Side-chain changes in a minibinder for a GCN5-related N-acetyltransferase

A surface that mixes hydrophobic side chains, charges and exposed backbone poses a chemical problem: a binder must cover the nonpolar parts while replacing the water it strips from the polar ones. The site examined here, on a GCN5-related N-acetyltransferase from Candidatus Marinimicrobia, was of this kind. All structures and outcomes below were predicted by computation, and none was checked by experiment.

Target sequence: MDETKITLHRWQEPAACHVIQKIRYEVFVEEQKVPADEEIDRFDPVSLHVLVHLKTRNGVYEPVATGRLISDGHIGRIAVLKPYRGRGIGLLMMEVLEKKAMEKGISTVELDAQLQALPFYEKAGYIPYGCVFMDAGILHKKMKKILNNRNNEM

Starting binder, 63 residues: MPPRLLISTRDPKGRAREQIAPERYFDEVLEVLRAEDLDEVLVILETPEGLRVVMRQRRPRRQ

The two are predicted to dock like this:
């Protein structure tokens, strides 16, 4: 039985967009205190969005996580609802978004990592660069990953 | 277990935040926090030996 369901969406899909916004609001606005008027931005309508659902004991799939890929290779808005953290869901989303980036011919993906999340992105294969900076009151570091993995299994 | 920075800030609009950063960014973190427009800053280095205040800042009121 597959306990995890992953779907890909565009912002223009109303039901998916509503669920994505609800997850992001809970994580970024309520938990992290990002100003609500800064959470949705001009890239959302042109991004590829992922939704992760987990099957509950009652057999119902519940949405628990989301992330996005912008056409230039920037990954962002990675949010996992608090009860579902530490279960590999974030890494799974990164793998899906990276695969989609490779399908579009993108060879390097980038993101702005909150400093407390650096260990997660390092485990996902991202390397920090540039200087520490603050955005929306949260400390960040830029990170990147080269996706040229056509040949070798390790 | 790894040493880390526990960071508390308050901005001029009164928004308070708590953050954690890896110790290896100690100098950059302090440098960024000193440069930001923040009313309050407290940074604590957490190690196995204990907690140590490494930055404390409270800005005076301005007109």
């Amino acid at each position: 039985m597959d306990e995890t369901k992953i779907t890909l969406h565009r912002w223009q899909e109303p039901a998916a967009c509503h669920v994505i916004q609800k997850i992001r609001y809970e994580v970024f606005v309520e938990e992290q205190k990002v100003p609500a008027d800064e959470e949705i931005d001009r890239f959302d309508p042109v991004s590829l969005h992922v939704l992760v659902h987990l099957k509950t004991r009652n057999g119902v799939y519940e949405p628990v996580a989301t992330g996005r890929l912008i056409s230039d290779g920037h990954i962002g808005r990675i949010a996992v609802l608090k009860p579902y953290r530490g279960r590999g869901i974030g890494l799974l989303m990164m793998e899906v978004l990276e695969k989609k980036a490779m399908e579009k011919g993108i060879s390097t993906v980038e993101l702005d990592a909150q400093l407390q999340a650096l260990p997660f992105y390092e485990k996902a294969g991202y390397i920090p660069y540039g200087c520490v900076f603050m955005d929306a009151g949260i400390l960040h570091k830029k990170m990147k990953k080269i996706l040229n993995n056509r040949n070798n299994e390790m | 277990m790894p040493p880390r920075l526990l960071i508390s800030t308050r901005d001029p609009k009164g928004r308070a935040r708590e953050q954690i950063a890896p110790e290896r960014y100690f100098d950059e973190v302090l440098e960024v926090l000193r440069a930001e427009d923040l009313d309050e800053v407290l940074v604590i280095l957490e190690t196995p030996e204990g907690l140590r205040v490494v930055m404390r800042q409270r800005r005076p009121r301005r007109q």

In the starting model, the binder's second strand (R17 to P22) ran past target K33, L115, Q116 and A136 to L139. In the following loop, binder R24 paired with target E122, and binder Y25 lay against target L118, V132 and K141. The binder's first helix (E28, V29, V32) and nearby E36 covered target V132, M134, L139 and K141. Each variant was made from the running best, initially this design, and compared with it.

1. With R17N and Y25E, predicted binding was greatly reduced. The complex could not be modelled reliably. Binder R17 had hydrogen-bonded to the backbone of target K33 and A136, while Y25 had covered target L118, V132 and K141. Asparagine has less reach, and glutamate brings charge to a largely nonpolar patch, so either could have been responsible.

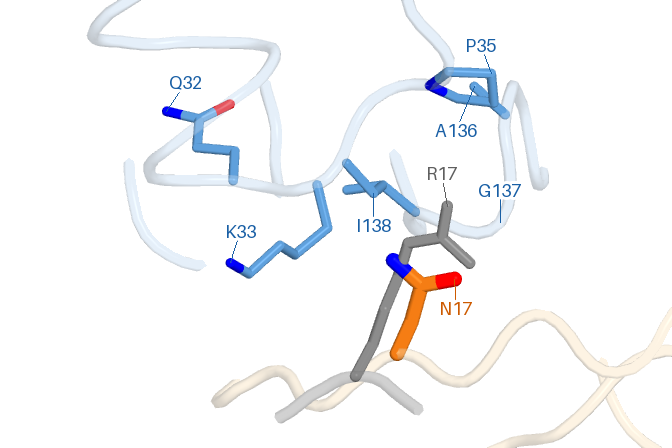
R17N near target K33, A136 and G137, with the old side chain in gray, the new one in orange and target residues in blue. The close-ups each come from a single predicted structure, whose polar contacts are dashed; the text goes by what most predictions agree on, which may be fewer bonds.

2. The variant carrying E28D and L33S was predicted to bind worse. In the binder's helix, D28 still touched target V132 but lost glutamate's hydrogen bond to that residue's backbone and its salt bridge to target K141, probably through being one carbon shorter. S33 gave up a marginal contact with target M134, which binder L38 now touched, and binder Y25 lost contact with target V132.

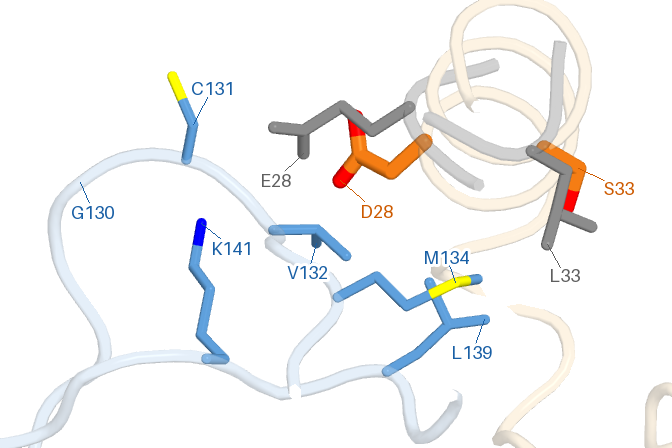
E28D and L33S with target V132, M134, L139 and K141.

3. The predicted effect of Y25R with L33A was strongly negative. No dependable binding geometry emerged. Binder L33 had only grazed target M134, whereas Y25 had lain against target L118, V132 and K141. Replacing that ring with a cation beside a lysine seemed the likelier cause, although it was not tested alone.

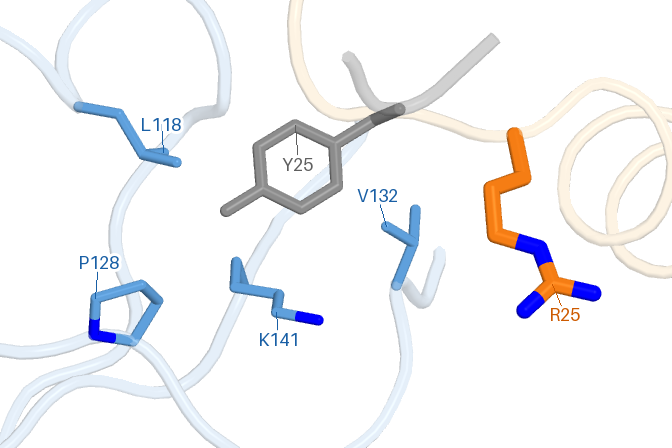
Y25R, superposed on the earlier design's pose, with target L118, V132 and K141.

4. V32H and E36L together were predicted to be very harmful. Binder H32 gained a hydrogen bond to the backbone of target V132 and touched target F133, but left target L139. L36 kept the contact with target M134. Although binder L33 reached target L139, binder V29 lost it, and Y25 lost target V132. The bulkier, more polar histidine may have disturbed the helix's hydrophobic fit.

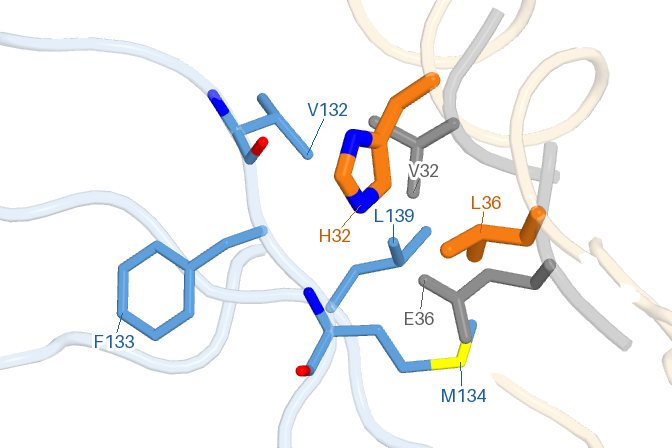
V32H and E36L with target V132, F133, M134 and L139.

5. Combining Q19K with R24Y greatly reduced predicted binding. The binder's placement became uncertain. Its Q19 had hydrogen-bonded to the backbone of target G137 and L139; an amide can both donate and accept such bonds, whereas lysine only donates. Tyrosine, for its part, could not replace the salt bridge from binder R24 to target E122.

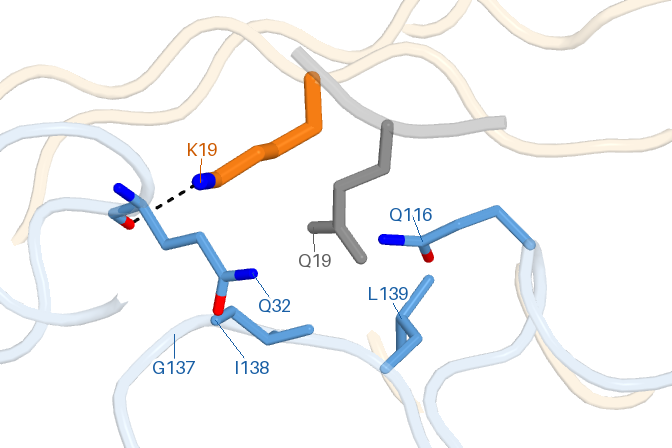
Q19K near target G137, I138 and L139.

6. With M1R and A16E, predicted binding was improved, and this variant became the running best. Binder position 1 made no lasting target contact before or after, and position 16, in the second strand, still only brushed target K33. Binder Q19 stopped packing against target L139. Glutamate near a lysine might be electrostatically favorable, but the contacts did not explain the gain.

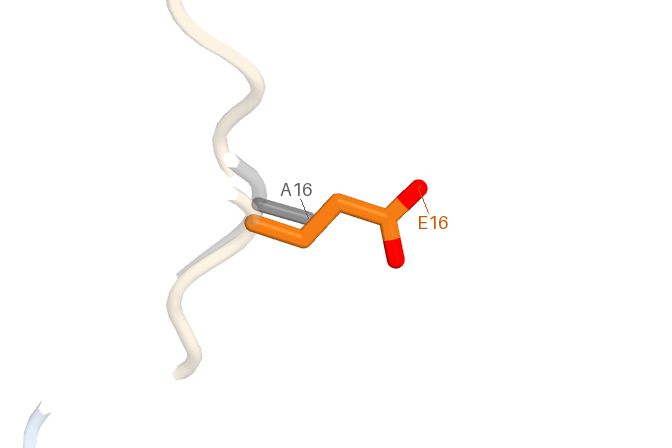
A16E, with no target residue close enough to be drawn.

7. The variant with R17K and Q19R was predicted to bind much worse. It yielded no trustworthy complex. In the running best, binder R17 hydrogen-bonded to the backbone of target Q32, K33 and A136, and binder Q19 to that of target G137 and L139. Lysine lacks arginine's broad array of donors, and arginine lacks glutamine's acceptor, so both mutations may have mismatched these backbone groups.

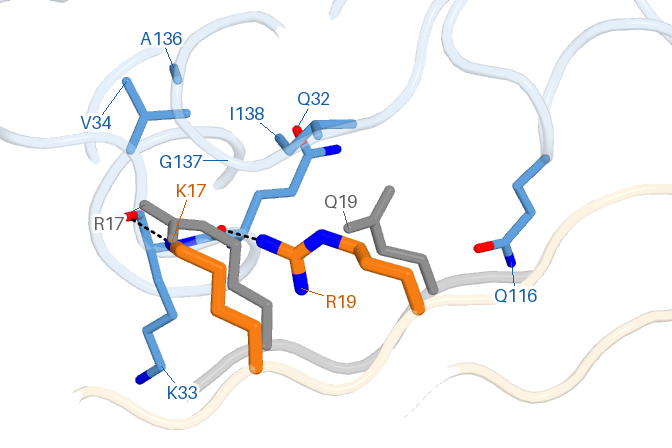
R17K and Q19R near target Q32, K33, A136 and G137.

8. For R17N with P22L, the predicted effect was strongly negative. The model settled on no reliable arrangement. Asparagine again shortened the side chain that had reached the backbone of target Q32, K33 and A136, while leucine replaced a compact, rigid proline resting on target L115. The recurrence cast suspicion on R17N without isolating it.

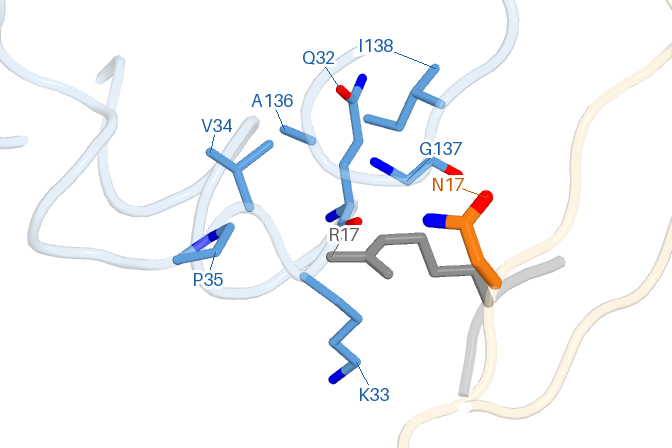
R17N, overlaid on the earlier design's pose, with target Q32, K33, A136 and G137.

9. A21L with Y25W was predicted to be very harmful. Both binder side chains spread further: L21 from target L115 to Q116 and L139, and W25 onto target L115 and P128. Binder R17 also gained contacts at target G137 and I138. However, binder I20 lost its backbone-to-backbone hydrogen bond with target Q116, and P22 left target L115, suggesting that the added bulk displaced the strand.

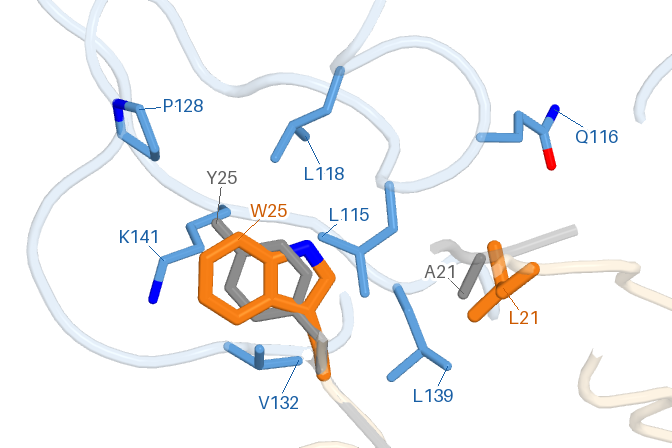
Y25W and A21L with target L115, Q116, L118, P128 and L139.

10. The variant carrying R17W and E36Q was predicted to bind better and became the running best. Binder W17 kept the hydrogen bond to the backbone of target A136 and packed against target A136 and G137, though arginine's bonds to target Q32 and K33 were absent. Q36 still touched target M134, and binder Q19 regained its packing on target L139. An indole offers both a donor and a flat face, which may suit this loop, but E36Q could equally have contributed.

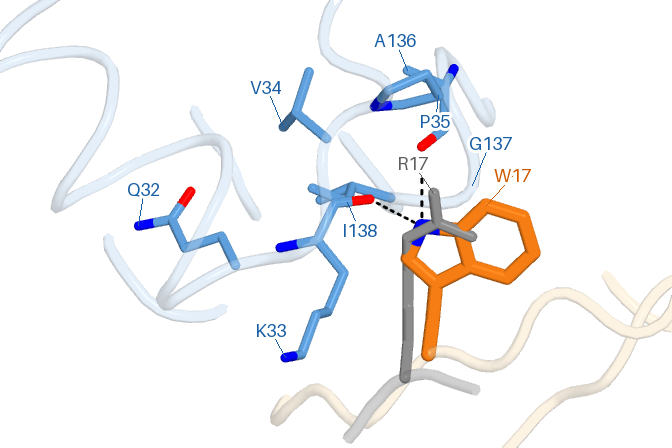
R17W near target K33, A136, G137 and I138.

11. With V29L and L33E, predicted binding fell sharply. The binder could not be positioned with confidence. Its V29 had rested on target L139, and L33 had been at the edge of target M134. A longer side chain at position 29 might have crowded the helix, while glutamate introduced charge beside a hydrophobic surface.

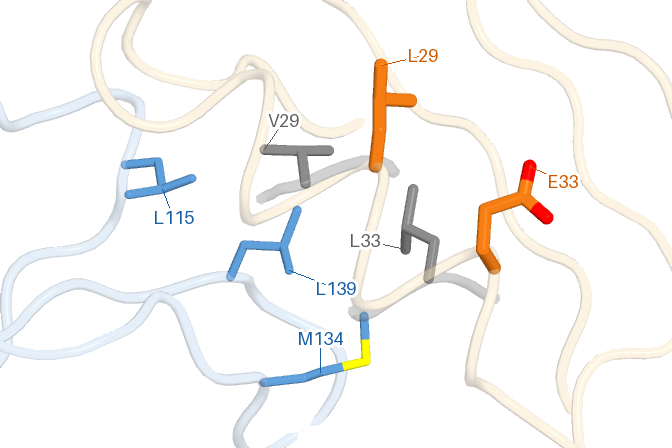
V29L and L33E, placed on the earlier design's pose, with target L115, M134 and L139.

12. The predicted effect of Q19M with Y25F was negative. Binder M19 retained packing on target I138 and L139 but lost the hydrogen bonds to the target backbone, and binder I20 lost a bond from its backbone to target Q116. F25 kept target L118 and K141 and added L115 and V132. The extra nonpolar contact apparently did not repay the lost polar bonds.

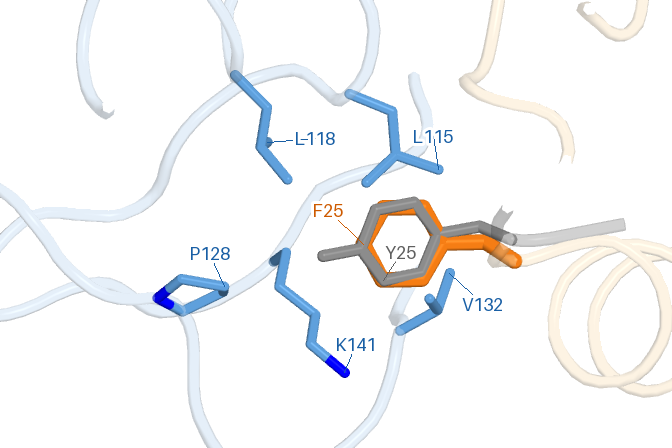
Y25F with target L115, L118, V132 and K141.

13. I7L and R24V gave a variant predicted to bind much worse. Its bound structure was left unresolved. Binder I7, in the first strand, had only skimmed target L139, and leucine was a conservative replacement. Valine removed the charge with which binder R24 engaged target E122, making it the more plausible cause.

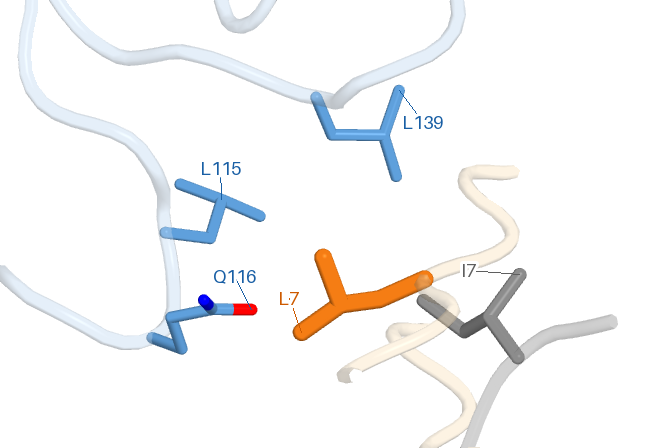
I7L near target L115, Q116 and L139.

14. R24K with E28K was predicted to be severely harmful. No reliable complex was obtained. Lysine preserved the positive charge of binder R24 facing target E122, though with different geometry. At binder position 28 it reversed the charge that had paired with target K141, probably turning attraction into repulsion. Whether R24K alone was tolerable remained unknown.

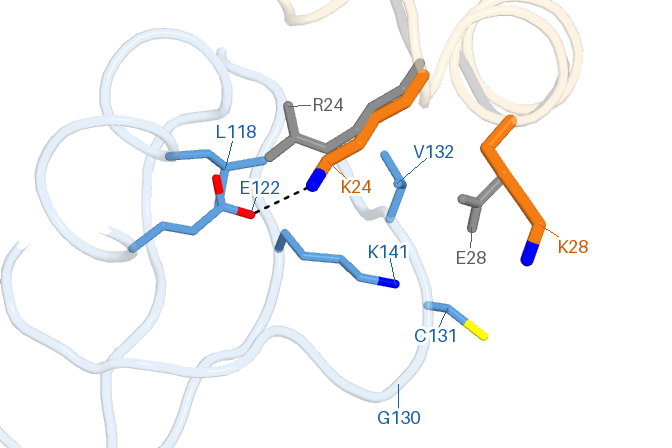
E28K and R24K with target E122, V132 and K141.

15. For Q19H with R24Y, predicted binding was greatly reduced. Binder H19 kept its packing and the hydrogen bond to the backbone of target L139, but not that to target G137. Y24 made a hydrogen bond to target E122 in place of the salt bridge. Binder L33 gained contact with target L139, while I20 lost a bond from its backbone to target Q116. Both replacements seemed to be only partial mimics.

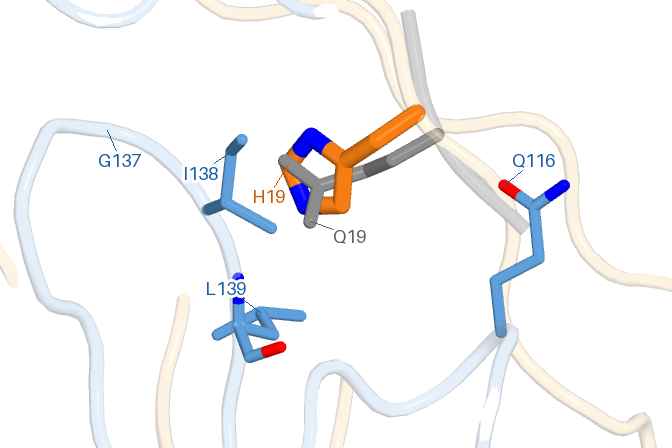
Q19H with target Q116, G137, I138 and L139.

16. The predicted effect of Q19R with A21G was strongly negative. The model offered no credible placement. Arginine again replaced the binder amide that had bridged the backbone of target G137 and L139. Glycine removed the methyl group resting on target L115 and may also have loosened the strand.

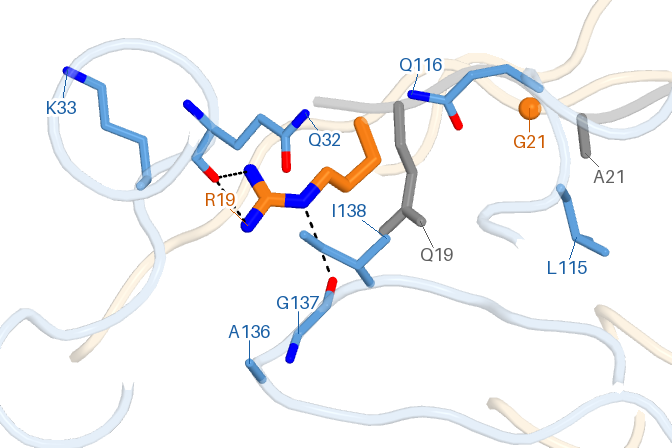
Q19R and A21G near target L115, Q116, G137 and I138.

17. With I7S and Q19H, the binder was predicted to bind much worse. Its orientation was poorly determined. Histidine had already failed to reproduce the bond from binder Q19 to target G137 in variant 15. Serine replaced an isoleucine with little direct contact at target L139, so any harm from it may have come through the binder's own packing.

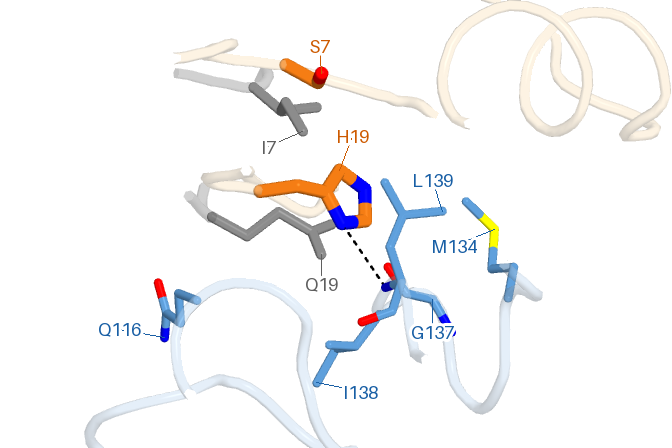
Q19H and I7S with target G137, I138 and L139.

18. I20T with L51Q was predicted to be helpful, and the variant became the running best. Binder T20 made the same hydrogen bonds to target Q116 as isoleucine had, all through its own backbone. Position 51, in the binder's fourth strand, had no persistent target contact in either form. Both mutations increased polarity, and threonine remains well suited to a strand, but the contacts left the improvement unexplained.

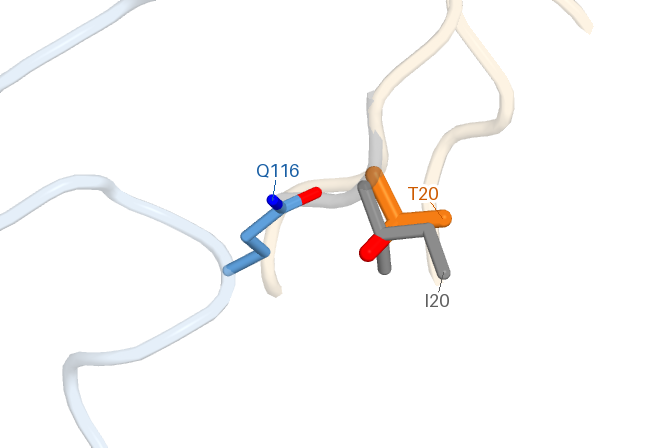
I20T beside target Q116.

19. A21L with L33Y reduced predicted binding substantially. Binder L21 reached target Q116 as well as L115, Y33 packed on target L139, and Y25 gained target L115. Yet binder T20 lost its backbone-to-backbone bond with target Q116, W17 lost a bond to the backbone of target K33 seen in the running best, and Q19 stopped packing on target L139. The same Q116 bond had broken in variant 9, suggesting that leucine at position 21 wedged the backbones apart.

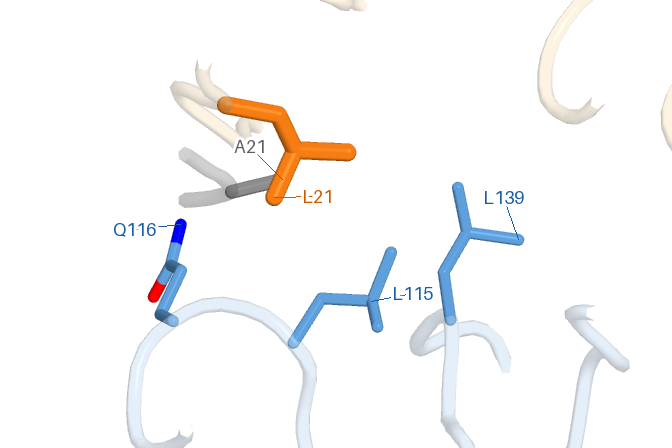
A21L with target L115, Q116 and L139.

The best design overall was variant 18, which carried M1R, A16E, R17W, I20T, E36Q and L51Q. It was predicted to bind much better than the starting design, and its interface was modelled with confidence.

Final binder: RPPRLLISTRDPKGREWEQTAPERYFDEVLEVLRAQDLDEVLVILETPEGQRVVMRQRRPRRQ

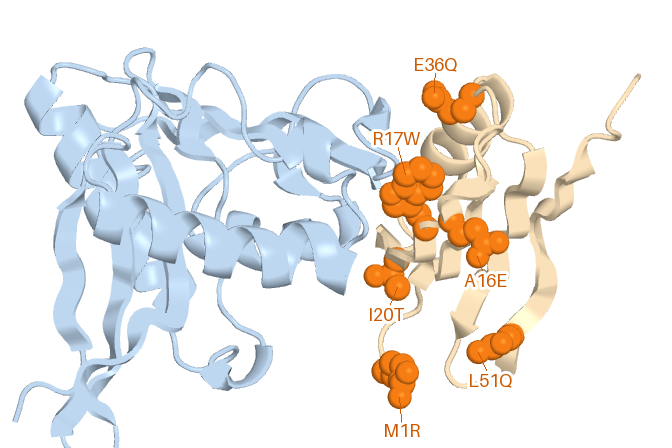
The final complex, with the target in pale blue, the binder in pale orange and side chains that differ from the start as orange spheres.

Because mutations came in pairs, the preferences at single positions remained inferences. Along the binder's second strand, the predictions favored tryptophan at 17, against target K33, A136 and G137; glutamine at 19, bonding to the backbone of target G137 and L139; and compact alanine and proline at 21 and 22, on target L115, leaving the backbone at 20 free to pair with target Q116. In the loop and helix they favored arginine at 24 for target E122, tyrosine at 25 over target L118 and K141, and glutamate at 28 to reach target K141 and the backbone of V132. Valines at binder 29 and 32 suited the hydrophobic patch around target V132 and L139, with glutamine at 36 accommodated against target M134.

The predictions disfavored replacing binder Q19, giving up either salt bridge, placing charge at binder position 25, and adding bulk at 21, 29 or 32. Extra packing did not improve predicted binding where it came at the cost of hydrogen bonds to the target backbone.